Nanobody variants against a Poribacteria clan AA aspartic protease

The surface covered by this nanobody, on a clan AA aspartic protease from a Poribacteria bacterium, consisted mostly of β-strands. It presented an asparagine and two arginines in a row, with hydrophobic side chains nearby. Every structure and binding outcome described here came from computation, not from experiment.

Target sequence: MIIGKIRADQEAVIELEVVGLNHNEKVEVVIDTGFTGFLMLPSDLIKRLGLQLIGNRRAILGDGSPVSFDLYLAKVVWHGRTRDVPALGAKHDGALIGMSMLSGSRAVLEIVPNGTVTIAPLA

Starting nanobody: EVQLVESGGGLVQPGRSLTLSCAASGFTLSLARPGWYRQAPGKQRELVAAIEDDIIDYADSVKGRFTISRDNAKNSIYLQMNSLRPEDTALYYCAASDPRNPFKNYWGQGTQVTVSS

Structure prediction before any mutation:
Amino acid sequence: MIIGKIRADQEAVIELEVVGLNHNEKVEVVIDTGFTGFLMLPSDLIKRLGLQLIGNRRAILGDGSPVSFDLYLAKVVWHGRTRDVPALGAKHDGALIGMSMLSGSRAVLEIVPNGTVTIAPLA
Amino acid sequence: EVQLVESGGGLVQPGRSLTLSCAASGFTLSLARPGWYRQAPGKQRELVAAIEDDIIDYADSVKGRFTISRDNAKNSIYLQMNSLRPEDTALYYCAASDPRNPFKNYWGQGTQVTVSS
């Protein structure tokens, strides 16, 4: 079971361990159910961990403008096991997990200050 | 069988131009996000340019100097590289997305571009 919290700014966050070339880092990630992908990571973290560029993808923003994202191979610890997932390179400091990462899980958010976030595998 | 074959690399002086070509077989480039990537010795691979539909994305370092183009009849893409600099020296790869697998690109073998006086 993955345990996280509701921050004072009302973002639901968990700690995610990302496996790098020479070392691992734990990073706080925001759960974003509006993001259908797996993972979005800050570019400086991607560089520090030495994640491999595996492509580039175009997405359409809410204003209809196309945006290009570099796509990286990330290895993360998810439900106690390492898992390869695609990660988009973000232009900002924040990290997100999306609905594709959450697939096969039950997420419970107690949306109050310092409320609990739990993510458990389904069946 | 899916193949991407690059050509047009070589040794050139700074300020000169080269055109790279990439021909695809076994799939249709116009249904993918084809692009050019490069890797310099000791550096990570980076996007140079990609084209999908009529939308083109360039790396900031090449914008205004490089132009990607597509010829759907020949199932090919091209990279016109103008005003070449020593820092453009790299192995240049043609790549395209697999529409069935968001984690997978098809990659060519690469063509070497060396910019040196």
């Amino acid at each position: 079971m993955i345990i996280g919290k509701i921050r004072a700014d009302q973002e639901a966050v968990i700690e995610l361990e990302v496996v790098g070339l020479n070392h691992n880092e734990k990073v706080e990630v925001v759960i974003d159910t509006g993001f259908t992908g797996f993972l979005m990571l800050p570019s400086d973290l991607i560089k520090r961990l030495g994640l491999q560029l595996i492509g580039n993808r175009r997405a359409i923003l809410g204003d209809g403008s196309p945006v290009s994202f570099d796509l990286y191979l990330a290895k993360v610890v998810w439900h106690g096991r390492t898992r390869d997932v695609p990660a988009l390179g973000a232009k900002h400091d924040g990290a997100l997990i999306g609905m594709s990462m959450l697939s096969g899980s039950r997420a419970v958010l107690e949306i109050v200050p310092n409320g609990t976030v739990t993510i458990a595998p389904l069946a | 069988e899916v193949q991407l074959v690059e050509s047009g690399g070589g040794l050139v002086q700074p300020g000169r131009s080269l055109t790279l070509s990439c021909a695809a077989s076994g799939f249709t480039l116009s249904l993918a996000r084809p692009g050019w990537y490069r890797q310099a010795p000791g550096k990570q691979r980076e996007l140079v340019a990609a084209i999908e539909d009529d939308i083109i994305d360039y790396a900031d370092s090449v914008k205004g100097r490089f132009t990607i183009s597509r010829d759907n009849a020949k199932n090919s893409i091209y990279l016109q590289m103008n005003s070449l600099r020593p820092e453009d020296t790299a192995l240049y790869y043609c790549a395209a997305s697999d529409p069935r697998n968001p984690f997978k690109n098809y990659w060519g073998q690469g063509t070497q571009v060396t910019v040196s006086s």

Residues were numbered sequentially along each chain, not by an antibody scheme. All mutations were in the nanobody, and each variant was compared with the parent, meaning the best design up to that point.

Variant 1. R33F/D53T/F103K changed all three CDRs. In CDR1, R33 had hydrogen-bonded to target N56 and lain against target R57 and R58. D53 in CDR2 had no consistent contact, and F103 in CDR3 had rested on target F38 and P86. Predicted binding was weaker, so the starting design remained the parent. The variant could not be placed reliably on the target. Losing a hydrogen bond and putting a charge into a hydrophobic contact were both plausible causes.

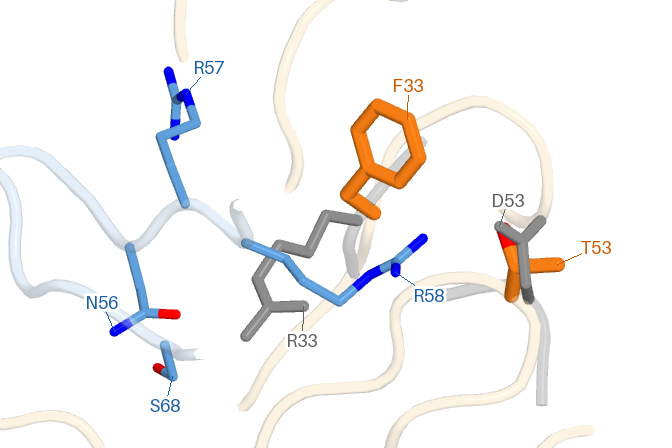
R33F and D53T laid onto the parent's pose near target N56, R57 and R58, with old side chains gray, new ones orange and target residues blue. These views use one predicted model apiece and draw its polar contacts as dashes; the discussion ignores those that don't recur across predictions.

Variant 2. R33Q/N101E/F103M replaced the same arginine and phenylalanine, together with CDR3 residue N101, which had only grazed target R57. The calculation disfavored the combination. Its binding position was uncertain, leaving the new contacts unknown. Methionine kept position 103 hydrophobic but may have been a poor substitute for a flat ring, although its effect was not isolated.

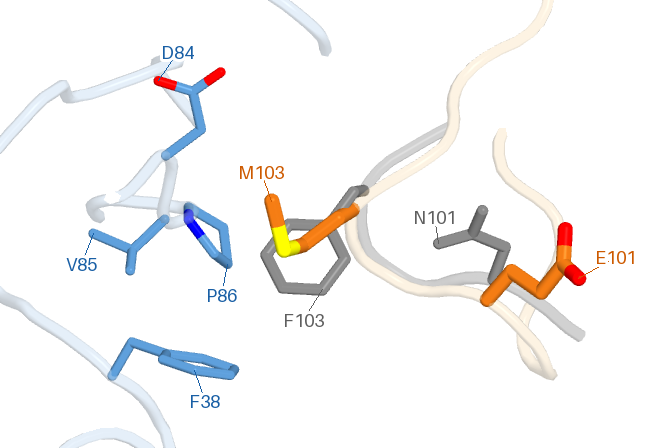
F103M and N101E, shown with target F38, D84, V85 and P86.

Variant 3. R33N altered only the CDR1 arginine, whose contacts with target N56 through R58 had brought it close to the like charge of target R58. Predicted affinity was lower. No dependable pose emerged. Asparagine removed the possible repulsion, but was probably too short to maintain both the hydrogen bond and the packing.

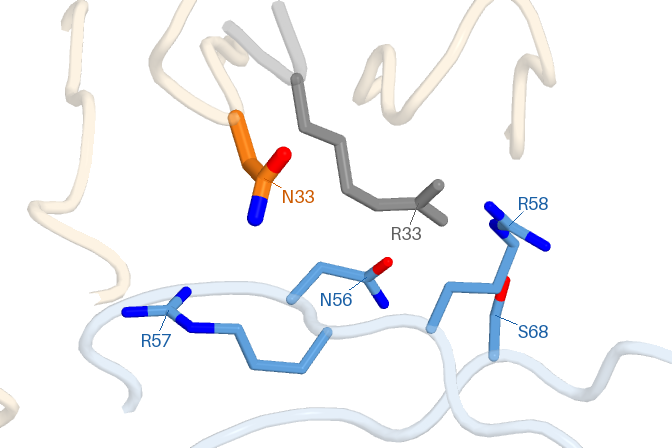
R33N, shown with target N56, R57, R58 and S68.

Variant 4. R33Q/D57N/N105M combined glutamine at position 33 with changes to D57 in CDR2, which had lain against target S68, and N105 in CDR3, which had hydrogen-bonded to target R57. This was a poorer predicted binder. The complex was too uncertain to interpret. Methionine's side chain could not reproduce asparagine's hydrogen bonding, but any of the three mutations might have been responsible.

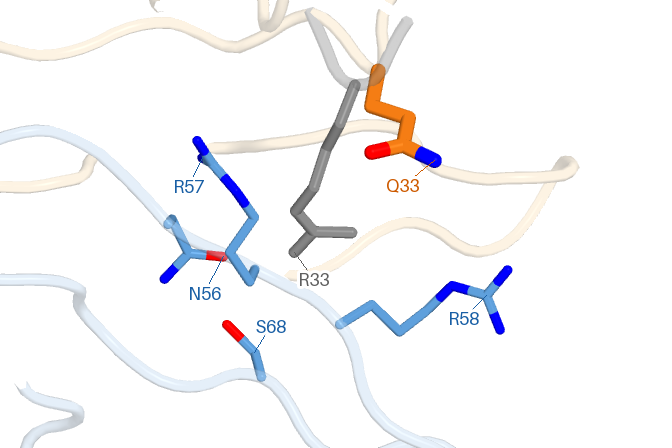
R33Q laid onto the parent's pose beside target N56, R57, R58 and S68.

Variant 5. E52Q changed the CDR2 glutamate that had formed a salt bridge with target R58. The mutation was computed to be unfavorable, and the nanobody no longer had a well-defined placement. Because glutamine is nearly the same size as glutamate, the result suggested that the negative charge itself mattered opposite this arginine.

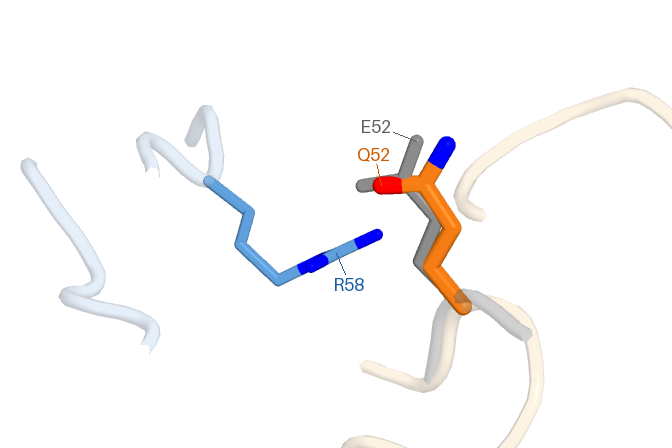
E52Q laid onto the parent's pose beside target R58.

Variant 6. R33Q, now alone, replaced the arginine lying along target N56, R57 and R58. Binding was predicted to be weaker. The model offered no trustworthy contacts, but a neutral amide longer than asparagine apparently still could not replace arginine. This mutation could therefore have accounted for the outcomes of variants 2 and 4, leaving their other mutations unjudged.

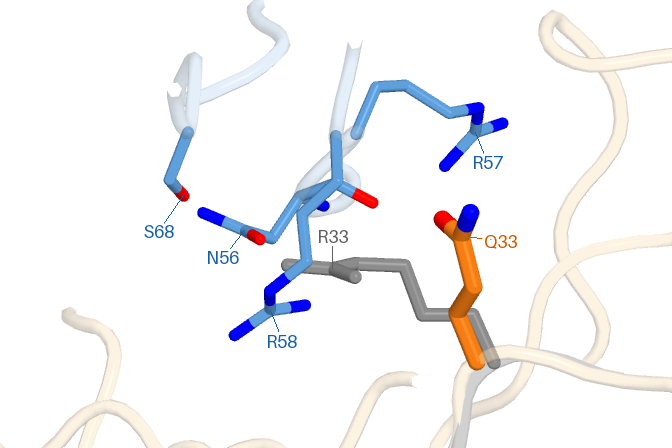
R33Q, shown with target N56, R57, R58 and S68.

Variant 7. E52Y/I55L/K104R changed two CDR2 neighbors of target R58: E52 had paired with its charge, and I55 had packed against it. K104 in CDR3 had made only marginal contact with target R57. The variant had lower predicted affinity and no reliable binding geometry. Given variant 5, loss of the salt bridge was a likely contributor.

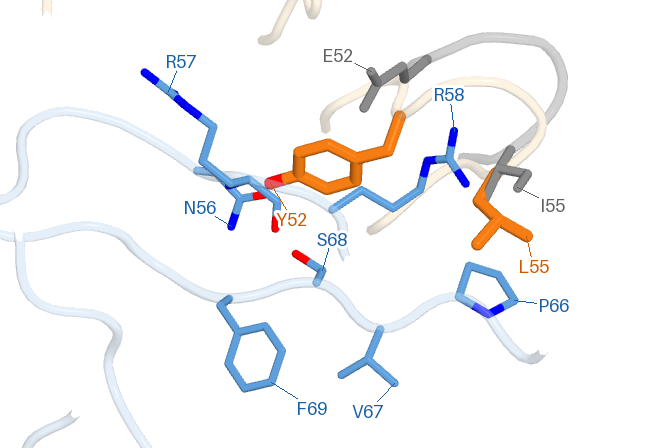
E52Y and I55L laid onto the parent's pose, with target N56 through R58 and P66 through F69.

Variant 8. E52D/K104Y/N105Y shortened the acid paired with target R58 and put tyrosines at two CDR3 positions that had, respectively, brushed and hydrogen-bonded to target R57. It was disfavored by the calculation. With the pose unresolved, two explanations remained open: aspartate may have kept the charge without the necessary reach, or the rings may have crowded the target strand.

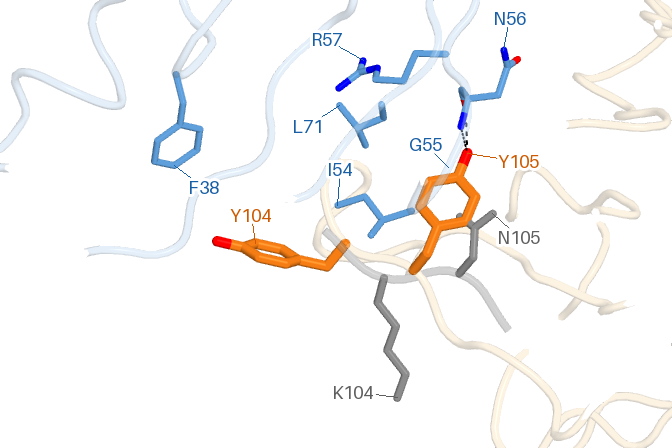
N105Y and K104Y, shown with target F38, I54 through R57, and L71.

Variant 9. R33Y put an aromatic side chain in place of the arginine that had hydrogen-bonded to target N56 and packed along the two target arginines. The result was a poorer predicted binder that could not be positioned with confidence. Tyrosine can stack on arginine and donate a hydrogen bond, but its rigid ring perhaps could not do both here.

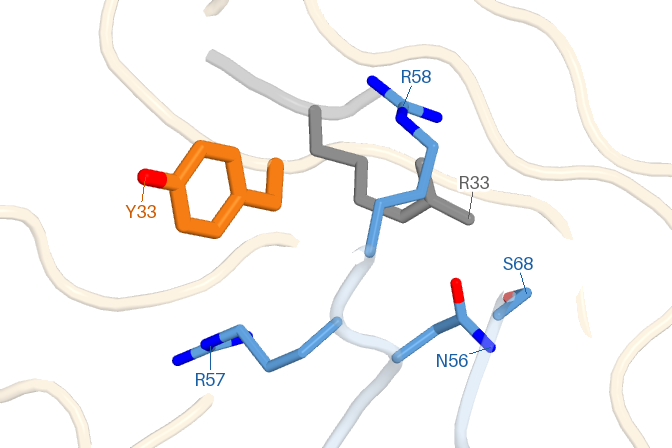
R33Y, shown with target N56, R57, R58 and S68.

Variant 10. P102Y/F103I/N105E was confined to CDR3. P102 had made a backbone hydrogen bond with target R57, N105 had also bonded to that residue, and F103 had covered target F38 and P86. Together the mutations were computed to be unfavorable. No new contacts could be established, including any salt bridge from E105. Removing proline may have loosened the loop, and branched isoleucine may have fitted less well than the ring.

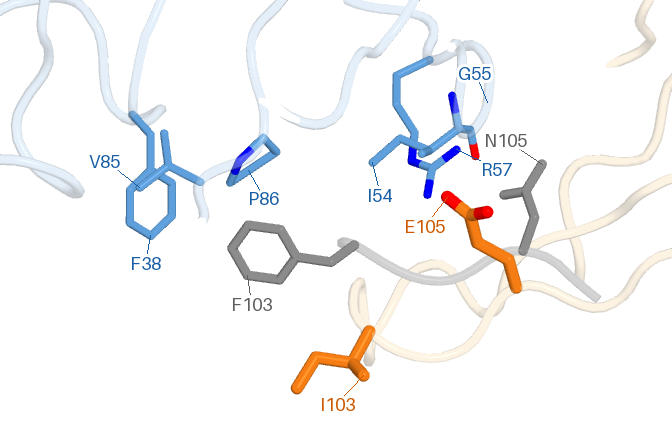
F103I and N105E laid onto the parent's pose near target F38, I54, R57 and P86.

Variant 11. D53L/F103Y/N105Y replaced an aspartate with no regular partner, the phenylalanine on target F38 and P86, and the asparagine bonded to target R57. Predicted binding was weaker than the parent's, and the arrangement of the complex was unclear. An added hydroxyl in a hydrophobic contact, or the extra bulk at position 105 shared with variant 8, could have contributed.

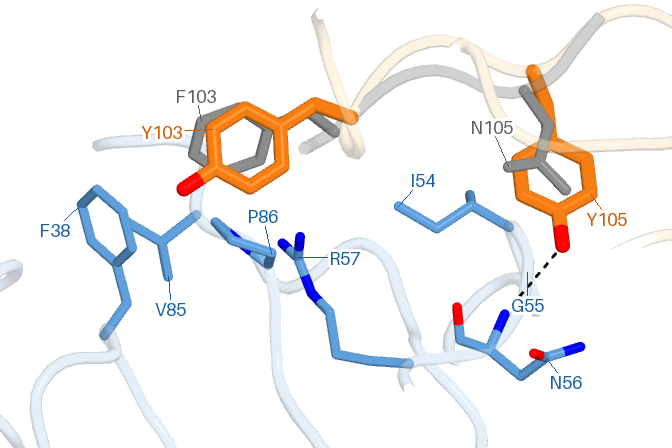
F103Y and N105Y, shown with target F38, I54 through R57, V85 and P86.

Variant 12. D53E/D57I/F103Y lengthened the unpaired CDR2 acid, replaced the aspartate next to target S68, and added a hydroxyl to the ring on target F38 and P86. Predicted affinity fell, with no convincing pose to explain why. Isoleucine may have been a poor neighbor for serine. F103Y was also suspect, although it had again come with other mutations.

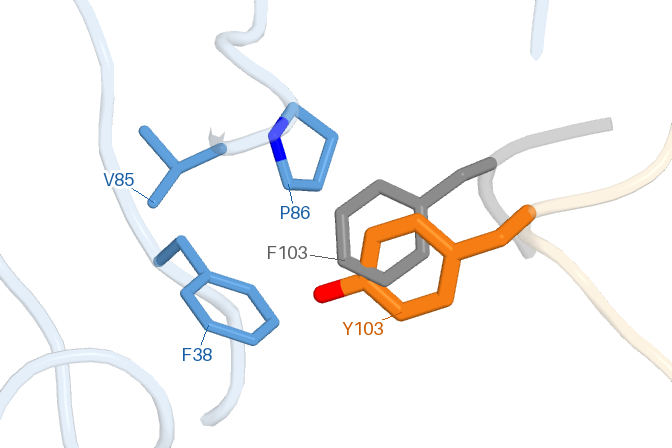
F103Y laid onto the parent's pose beside target F38, V85 and P86.

Variant 13. R33W placed the largest aromatic side chain where arginine had contacted target N56, R57 and R58. The calculation disfavored it and left its placement in doubt. Since two amides and two aromatics had each fared worse as single mutations, arginine's combination of reach, flexibility and hydrogen-bond donors seemed to outweigh the nearby positive charge.

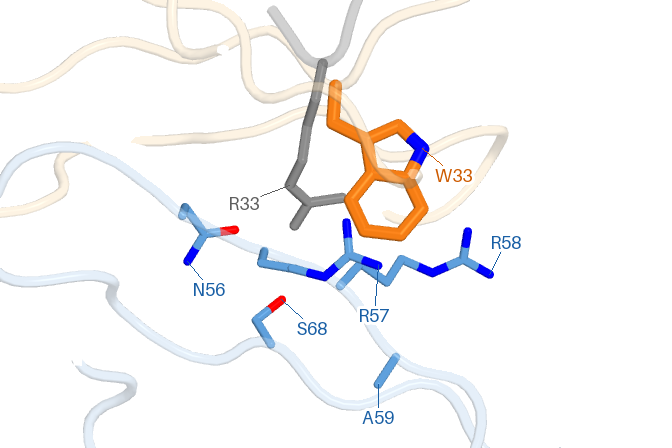
R33W, shown with target N56 through A59 and S68.

Variant 14. D57S/S97E/K104E shortened the residue against target S68 and introduced acids at two CDR3 positions that had scarcely reached target R57. This variant was a poorer predicted binder, and its interface could not be modeled reliably. Adding negative charge near a target arginine was apparently not sufficient, though the change at binder position 57 could have masked a benefit.

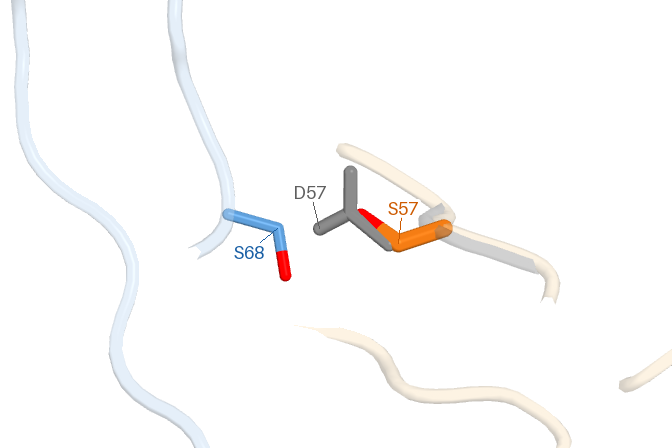
D57S laid onto the parent's pose beside target S68.

Variant 15. A32Y enlarged a CDR1 residue that sat next to binder R33 and had no persistent target contact. Predicted binding was much stronger, and the variant became the parent. Y32 had no persistent contact either, but hydrogen bonds shifted elsewhere. Binder E52 and D98 gained backbone hydrogen bonds with target R58 and R57, respectively, and binder S97 bonded to the backbone of target N56. The bonds from binder P102 and N105 to target R57 disappeared. The tyrosine's own contacts did not explain the gain, so it may have acted indirectly by settling the loops against the strand.

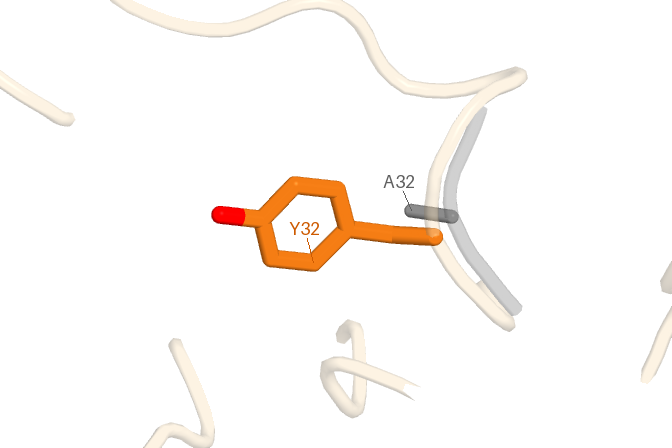
A32Y, with no target residue close enough to be drawn.

Variant 16. P34A/I56T/N101D was made on the parent carrying Y32. Neither P34 in CDR1 nor I56 in CDR2 had touched the target consistently, and N101 had only skimmed target R57. Predicted affinity was higher, and all three mutations were kept. T56 lightly touched target P66, while D101 remained at the edge of target R57. Framework residue Y37 traded its packing on target G55 and its bond to the backbone of target N56 for hydrogen bonds to the target's G55 backbone, N56 and D70. Binder I55 no longer packed against target R58. Removing proline may have let the nanobody adjust its seating, and aspartate may have suited the positive surface, but no single mutation could be credited.

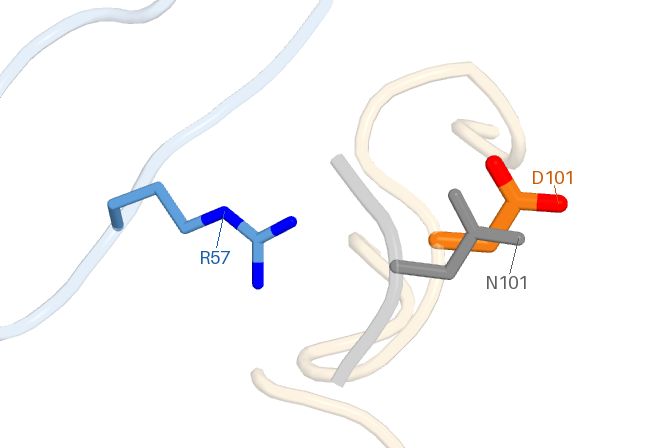
N101D, shown with target R57.

The best design overall was variant 16, carrying A32Y/P34A/I56T/N101D. It was a far better predicted binder than the start, and its interface was modeled with moderate confidence.

Final nanobody: EVQLVESGGGLVQPGRSLTLSCAASGFTLSLYRAGWYRQAPGKQRELVAAIEDDITDYADSVKGRFTISRDNAKNSIYLQMNSLRPEDTALYYCAASDPRDPFKNYWGQGTQVTVSS

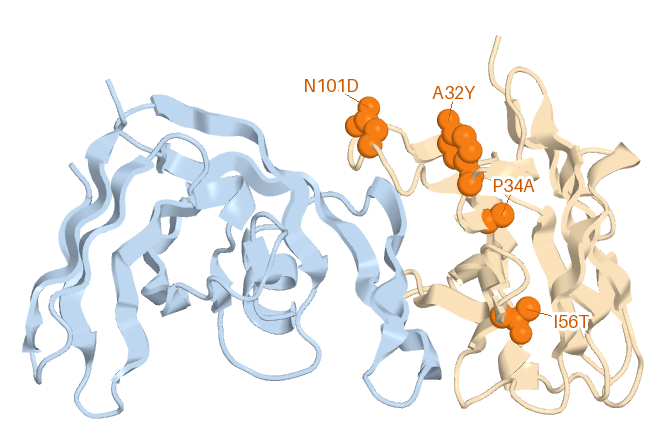
The whole final complex, with the target pale blue, the binder pale orange and the side chains that differ from the start as orange spheres.

Taken together, the predictions favored a binder that followed the target strand from I54 to R58 with hydrogen bonds, including backbone-mediated bonds involving binder positions 97 to 99. Single mutations supported arginine at binder position 33, which finally bonded to target N56 and S68, and glutamate at position 52, opposite target R58. In the final model, binder D53 also paired with target R58, and binder D57 bonded to target S68.

Hydrophobic contacts surrounded this polar center, though their individual importance was not isolated. Binder F103 lay on target L73, V85 and P86, binder P102 on target P86, and binder N105 on target I54 and G55. The framework aromatics Y37 and W107 combined packing around target L53 with hydrogen bonds to the strand.

The calculation strongly favored tyrosine at binder position 32, and favored A34, T56 and D101 as a set, all at positions with little or no direct contact. It disfavored amides or aromatics at position 33, neutralizing position 52, and every tested combination that replaced binder D57, F103 or N105.